# Side-chain swaps in a nanobody against an HTH Mu-type domain

The target is an HTH Mu-type domain-containing protein from Pseudomonadota, possibly just one domain of it.

Target sequence: MPAPVREALAQRELTAAYESRPDYQRNDYLGWIAAAKLEVTRAKRLAQMLDELARGDVYMNMIWRRRVPVR

Starting nanobody, numbered sequentially rather than by an antibody scheme: QLQLVESGGGLVQAGGSLRLSCTASGSYHRIGWFRQGPGKEREFVAVIAASDGSTYYVDSVKGRFTISRDNAKNTLYLQMNSLKSEDTAVYYCAALVKYPDMTWYWGKGTRVTVSS

This is the structural model for those sequences.
Amino acid sequence: MPAPVREALAQRELTAAYESRPDYQRNDYLGWIAAAKLEVTRAKRLAQMLDELARGDVYMNMIWRRRVPVR
Amino acid sequence: QLQLVESGGGLVQAGGSLRLSCTASGSYHRIGWFRQGPGKEREFVAVIAASDGSTYYVDSVKGRFTISRDNAKNTLYLQMNSLKSEDTAVYYCAALVKYPDMTWYWGKGTRVTVSS
């Protein structure tokens, strides 16, 4: 994992959220961020990953699991 | 260009079964099924990786739905058993293409209606 990504996860307290994702989602996020040719694009992709991790139910603009209602 | 064509949707009684098919023309990183029920956001159902065939399912369909591929036919399947009215939706085949940018390509969808 690139140091900027690891640091961003820690700063937002999302490291556990990231580690809870299936292997395919974790690999896709890291590969997607790393493949950016422009720093502005890399920053947007990193921000999107963090926002999706914070929401919890989204992966690459897709709802991938149902939110569990609090009862 | 990646093209996805779904088929196999229809009307089925609760407890019944359907098998959806999706023919993919081209290469992809992951392919799967998503659905959109009436008045709901589109949601993930199941995905399979092209590289190792690993599968993931949304909890609500585990044990009832099975995703599979026939690589010789470039065809993705979703076997849906023990259908419930809550499974009523338009089912979309979708493929994630890794290069040049990680992008989802979508089929037009096939309607599944589960009646009680």

All structures and binding changes here are computed predictions, not laboratory measurements.

Round 1. Swapping W to T at position 104 gives a binder predicted to bind more weakly than the starting design. Neither version settles into a reliable pose on the target, so no contact explains the difference. The start remains the running best.

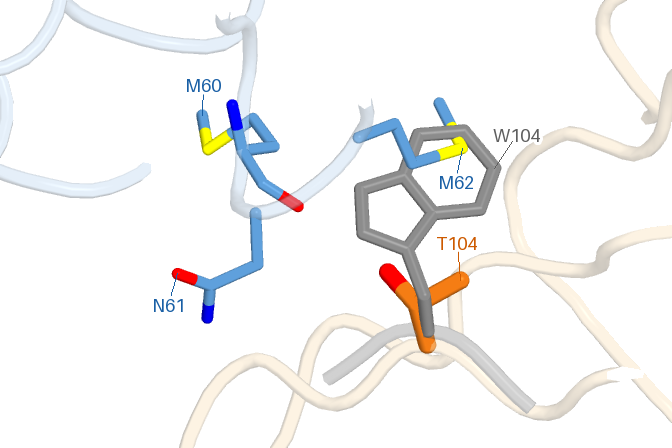
W to T at position 104 near target M60, N61 and M62, with the old side chain in gray, the new one in orange and the target residues in blue. Throughout, dashed lines are the polar contacts of just the one model drawn; the discussion ignores those that don't recur across predictions.

Round 2. With M to F at position 102, predicted binding is about the same. Trading a flexible hydrophobic side chain for an aromatic ring leaves the binder's placement uncertain, and the swap is dropped.

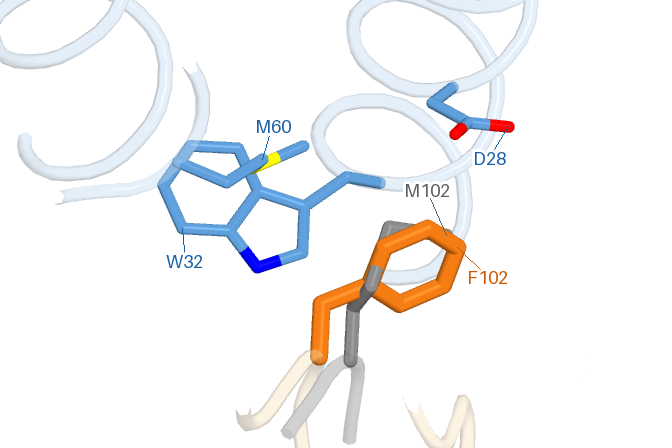
M to F at position 102, with target D28, W32 and M60.

Round 3. The swap of W to M at position 104 is predicted to make the nanobody bind more weakly. There is no dependable pose to interpret, though the result suggests that hydrophobicity alone does not replace tryptophan.

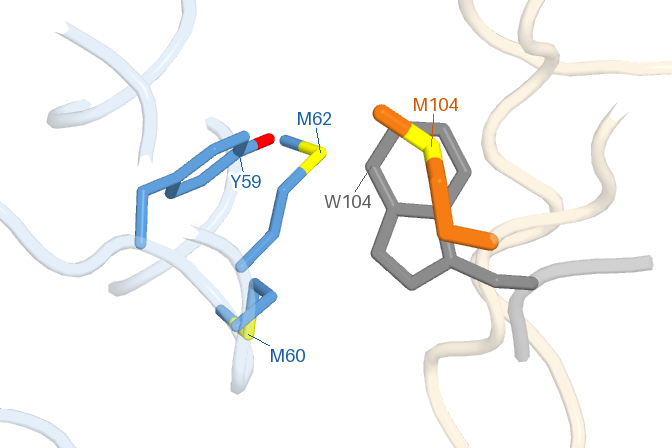
W to M at position 104, with target Y59, M60 and M62.

Round 4. After W to G at position 104, the design is again predicted to bind more weakly. Glycine removes the side chain and loosens the backbone, but without a trustworthy pose neither effect can be blamed. The running best is still the start.

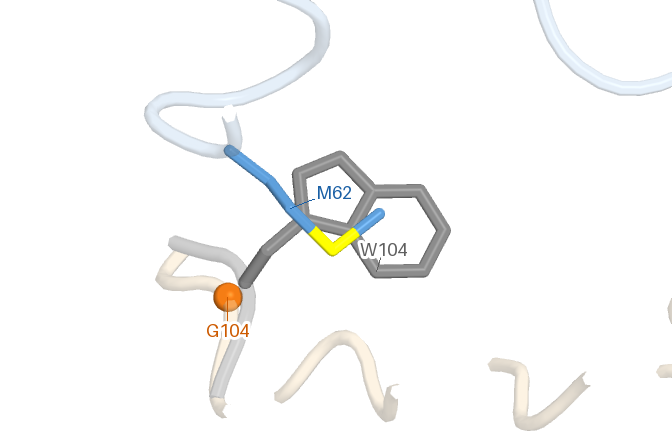
W to G at position 104, with target M62.

Round 5. With M to V at position 102, the nanobody is predicted to bind far more tightly. A well-defined pose appears where there was none: V102 rests against target W32, M60 and N61, and its backbone hydrogen-bonds to N61. A short, branched hydrophobic group seems to fit where the larger methionine and phenylalanine do not. This design becomes the running best.

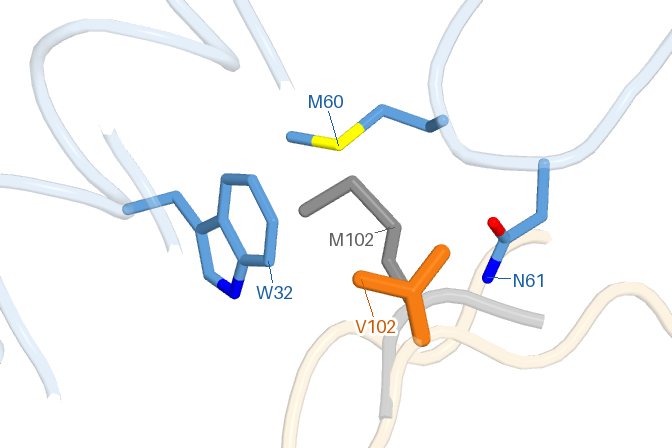
M to V at position 102, with target W32, M60 and N61.

Round 6. Swapping Y to W at position 56 leaves predicted binding essentially unchanged. Either ring lies against target P22 and Y24, and a new contact between binder F44 and target W64 brings no evident benefit. The running best keeps Y56.

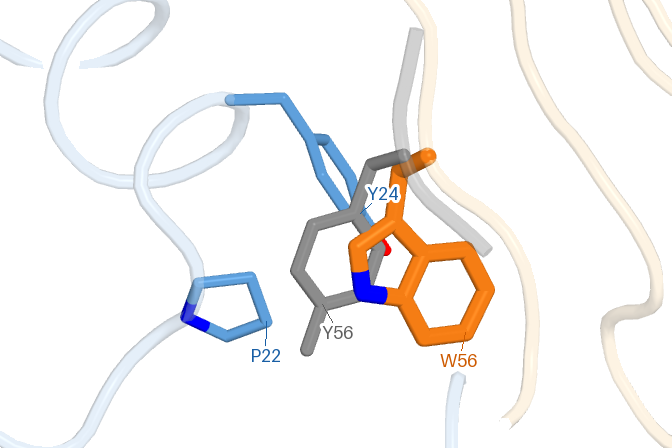
Y to W at position 56, with target P22 and Y24.

Round 7. The design with K to R at position 98 is predicted to bind more weakly. Arginine keeps the hydrogen bond to the backbone of target D28 and the packing against W32, but loses target M60. Next door, binder Y99 comes away from target W32 and R45. Since the charge is conserved, the broader tip of arginine is the likely problem, and K98 stays.

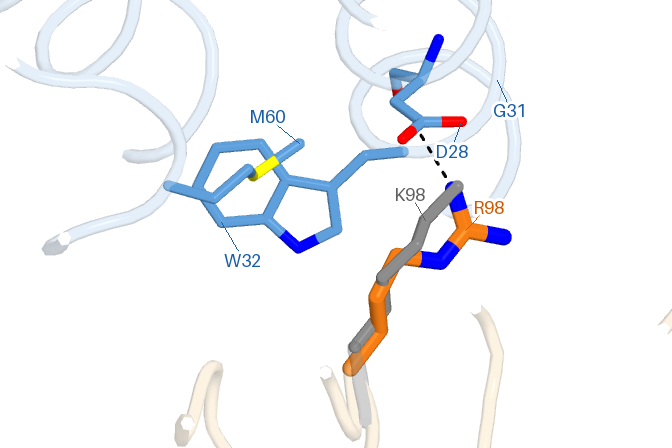
K to R at position 98, with target D28, G31, W32 and M60.

Round 8. After V to T at position 47, the binder is predicted to bind more tightly. Threonine resembles valine in shape, adds a hydroxyl, and still sits against Y24 in a target helix. The contacts change elsewhere: binder K98 gains packing and a salt bridge with target D28, while binder H29 loses its hydrogen bond to that residue. The benefit may therefore be indirect, through better charge pairing. T47 joins V102 in the running best.

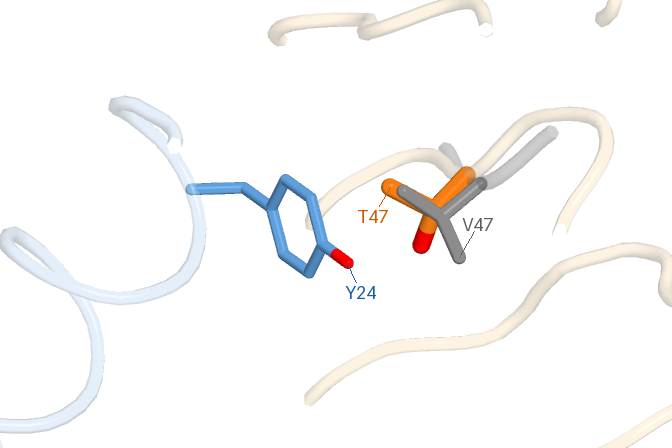
V to T at position 47, with target Y24.

Round 9. Swapping W to Y at position 104 yields a design predicted to bind far more weakly. In the running best, W104 lies against target loop residues Y59 and M62 and hydrogen-bonds to the backbone of target M60. With tyrosine, the pose becomes unreliable. The indole probably combines a broad surface with a well-placed hydrogen bond in a way tyrosine cannot, so W104 is retained.

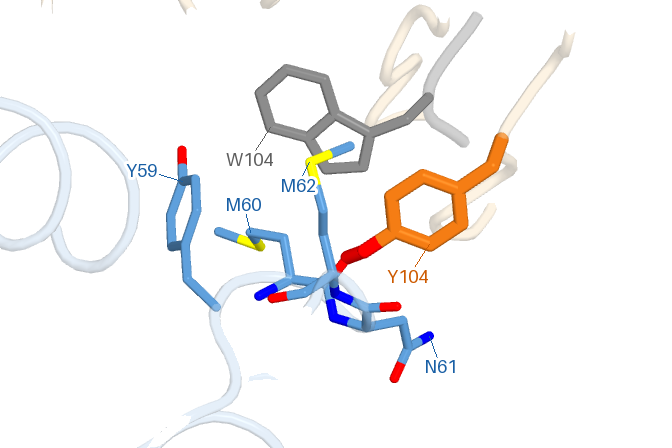
W to Y at position 104, with target Y59, M60, N61 and M62.

Round 10. With L to I at position 96, the nanobody is predicted to bind far more weakly. Leucine only grazes target D28, Y59 and M60, whereas isoleucine packs against M60, so the contacts do not explain the loss. Branching closer to the backbone might disturb the binder's neighbouring loop. The swap is discarded.

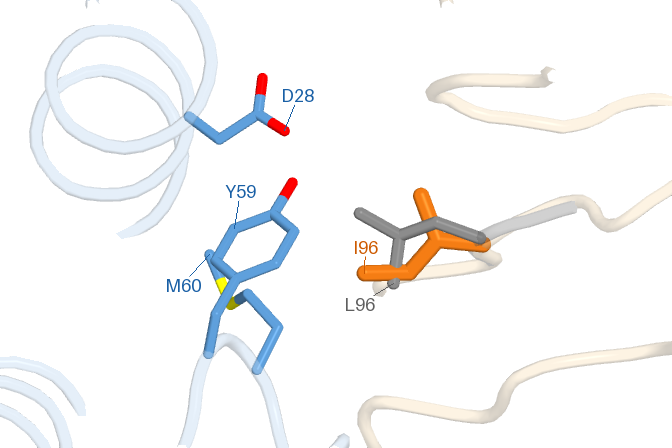
L to I at position 96, with target D28, Y59 and M60.

Round 11. The swap of Y to Q at position 99 makes little difference to predicted binding. Tyrosine leans on target W32 and R45, while glutamine finds no lasting partner on the target. That packing apparently contributes little overall. The running best is unchanged.

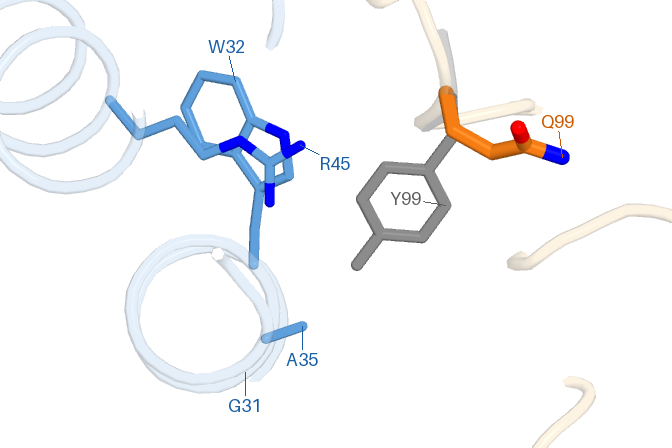
Y to Q at position 99, with target G31, W32, A35 and R45.

Round 12. After V to G at position 102, the design is predicted to bind far more weakly. The backbone hydrogen bond to target N61 survives, but the packing against target W32, M60 and N61 is gone. Binder K98 also loses its hydrogen bond and salt bridge to target D28 and its contact with M60. Binder P100 and D101 gain backbone hydrogen bonds to target W32 and N61 respectively, and binder Y56 reaches target D23, but these do not compensate. Valine, which may both fill space and steady the loop, stays.

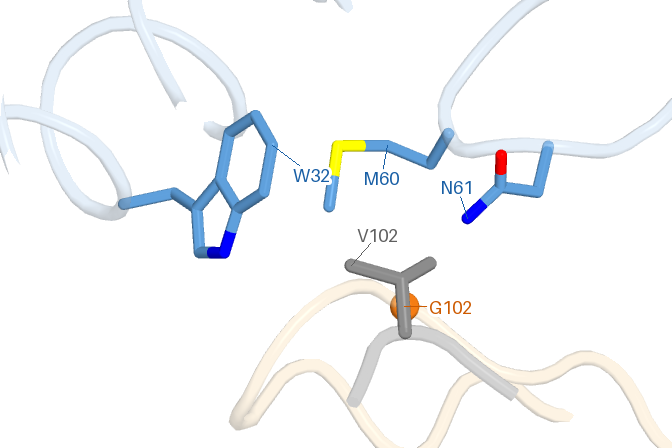
V to G at position 102, with target W32, M60 and N61.

Round 13. A binder with V to N at position 102 is predicted to bind more weakly. Asparagine touches the same target residues, W32, M60 and N61, and keeps the backbone hydrogen bond, although binder K98 loses target M60. Its size seems tolerable, but a polar amide probably suits this largely hydrophobic patch less well. V102 is kept.

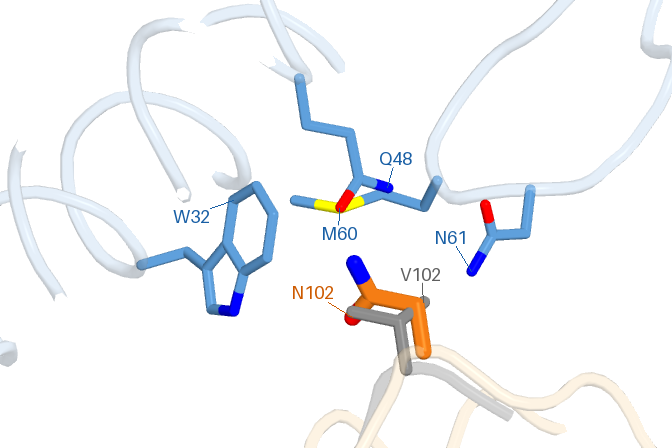
V to N at position 102, with target W32, Q48, M60 and N61.

Round 14. Swapping R to Y at position 30 is predicted to make the design bind far more weakly. Arginine packs against target Y24 and D28 and forms a salt bridge with D28, while the tyrosine variant cannot be placed reliably. Losing the positive charge is a plausible cause, though the change of shape may matter too. R30 remains.

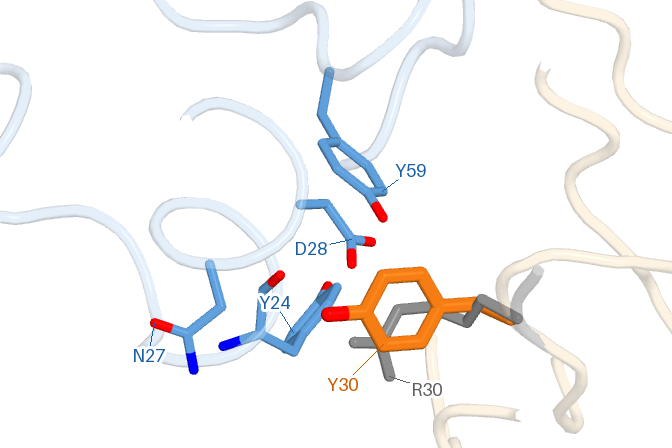
R to Y at position 30, with target Y24, N27, D28 and Y59.

Round 15. With V to F at position 102, the nanobody is predicted to bind far more weakly. Valine's fit against target W32, M60 and N61 gives way to an uncertain pose, as seen with phenylalanine in round 2. The ring is probably too bulky, and the swap is dropped.

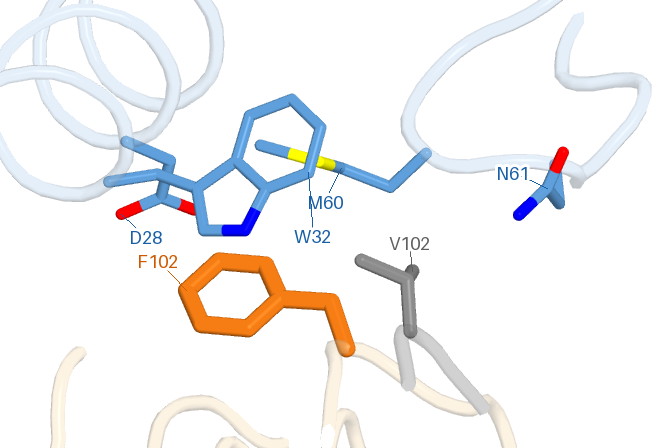
V to F at position 102, with target D28, W32, M60 and N61.

Round 16. The swap of Y to W at position 56, now made in the design carrying T47, gives a binder predicted to bind more tightly. Both rings contact target P22 and Y24, so no new partner explains the gain, though the larger indole may cover them better. The same swap was neutral in round 6, when position 47 held valine, which suggests that its value depends on that residue. W56 enters the running best.

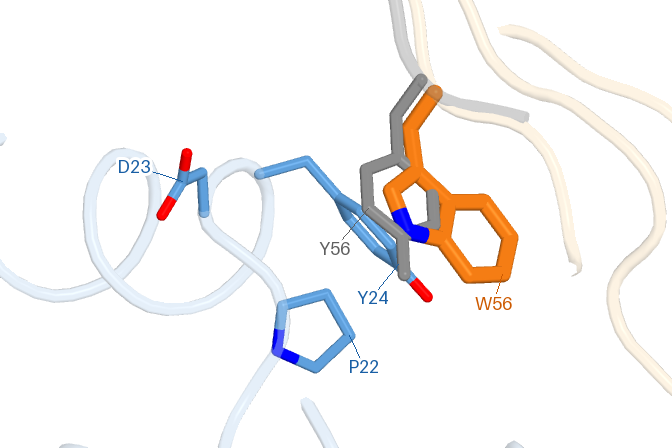
Y to W at position 56, with target P22, D23 and Y24.

Round 17. After Y to E at position 99, the design is predicted to bind more tightly. Packing against target W32 and R45 is replaced by a salt bridge with R45, on a target helix. Glutamine, similar in size but neutral, brought no gain in round 11, so the negative charge is the likely reason. E99 is carried forward.

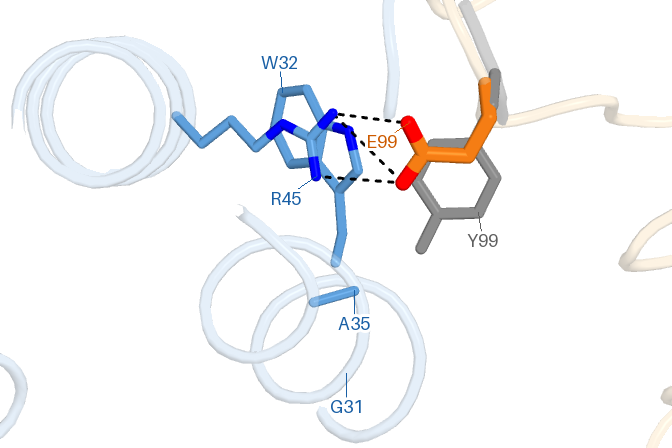
Y to E at position 99, with target G31, W32, A35 and R45.

The best design overall comes from round 17 and combines V to T at position 47, Y to W at position 56, Y to E at position 99 and M to V at position 102. It is predicted to bind far more tightly than the start, with a confidently modelled interface.

Final sequence: QLQLVESGGGLVQAGGSLRLSCTASGSYHRIGWFRQGPGKEREFVATIAASDGSTWYVDSVKGRFTISRDNAKNTLYLQMNSLKSEDTAVYYCAALVKEPDVTWYWGKGTRVTVSS

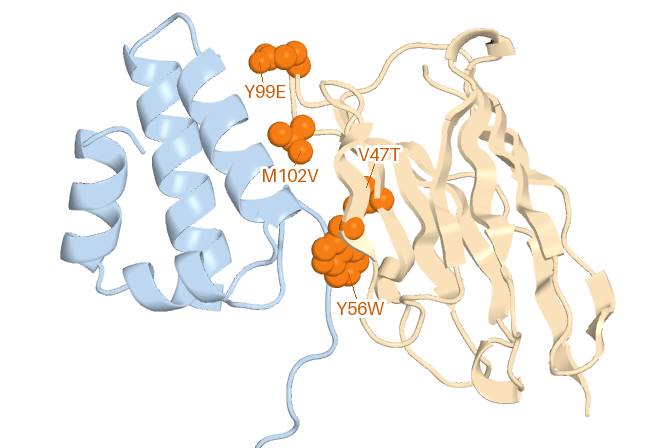
The whole final complex, with the target in pale blue, the binder in pale orange and the side chains that differ from the start as orange spheres.

The predictions favor a binder that fits closely against target W32 and the target loop from Y59 to M62. This calls for a compact hydrophobic side chain at position 102, where valine is the best tried, and tryptophan at 104, with both residues also hydrogen-bonding to the loop. Leucine is preferred to isoleucine at 96. Binder F34 and W106 against target M62, binder F44 against target Y24 and binder E41 against target R66 also belong to the interface, but are untested.

Around that core, the predictions favor complementary charges: binder R30 and K98 for target D28, and binder E99 for target R45. They also favor threonine at 47 beside target Y24 and, in its company, tryptophan at 56 over target P22 and Y24. They argue against a large side chain, a polar amide or glycine at 102, smaller substitutes for tryptophan at 104, and tyrosine at 30. Even conservative swaps need care, since isoleucine at 96 and arginine at 98 are both predicted to weaken binding.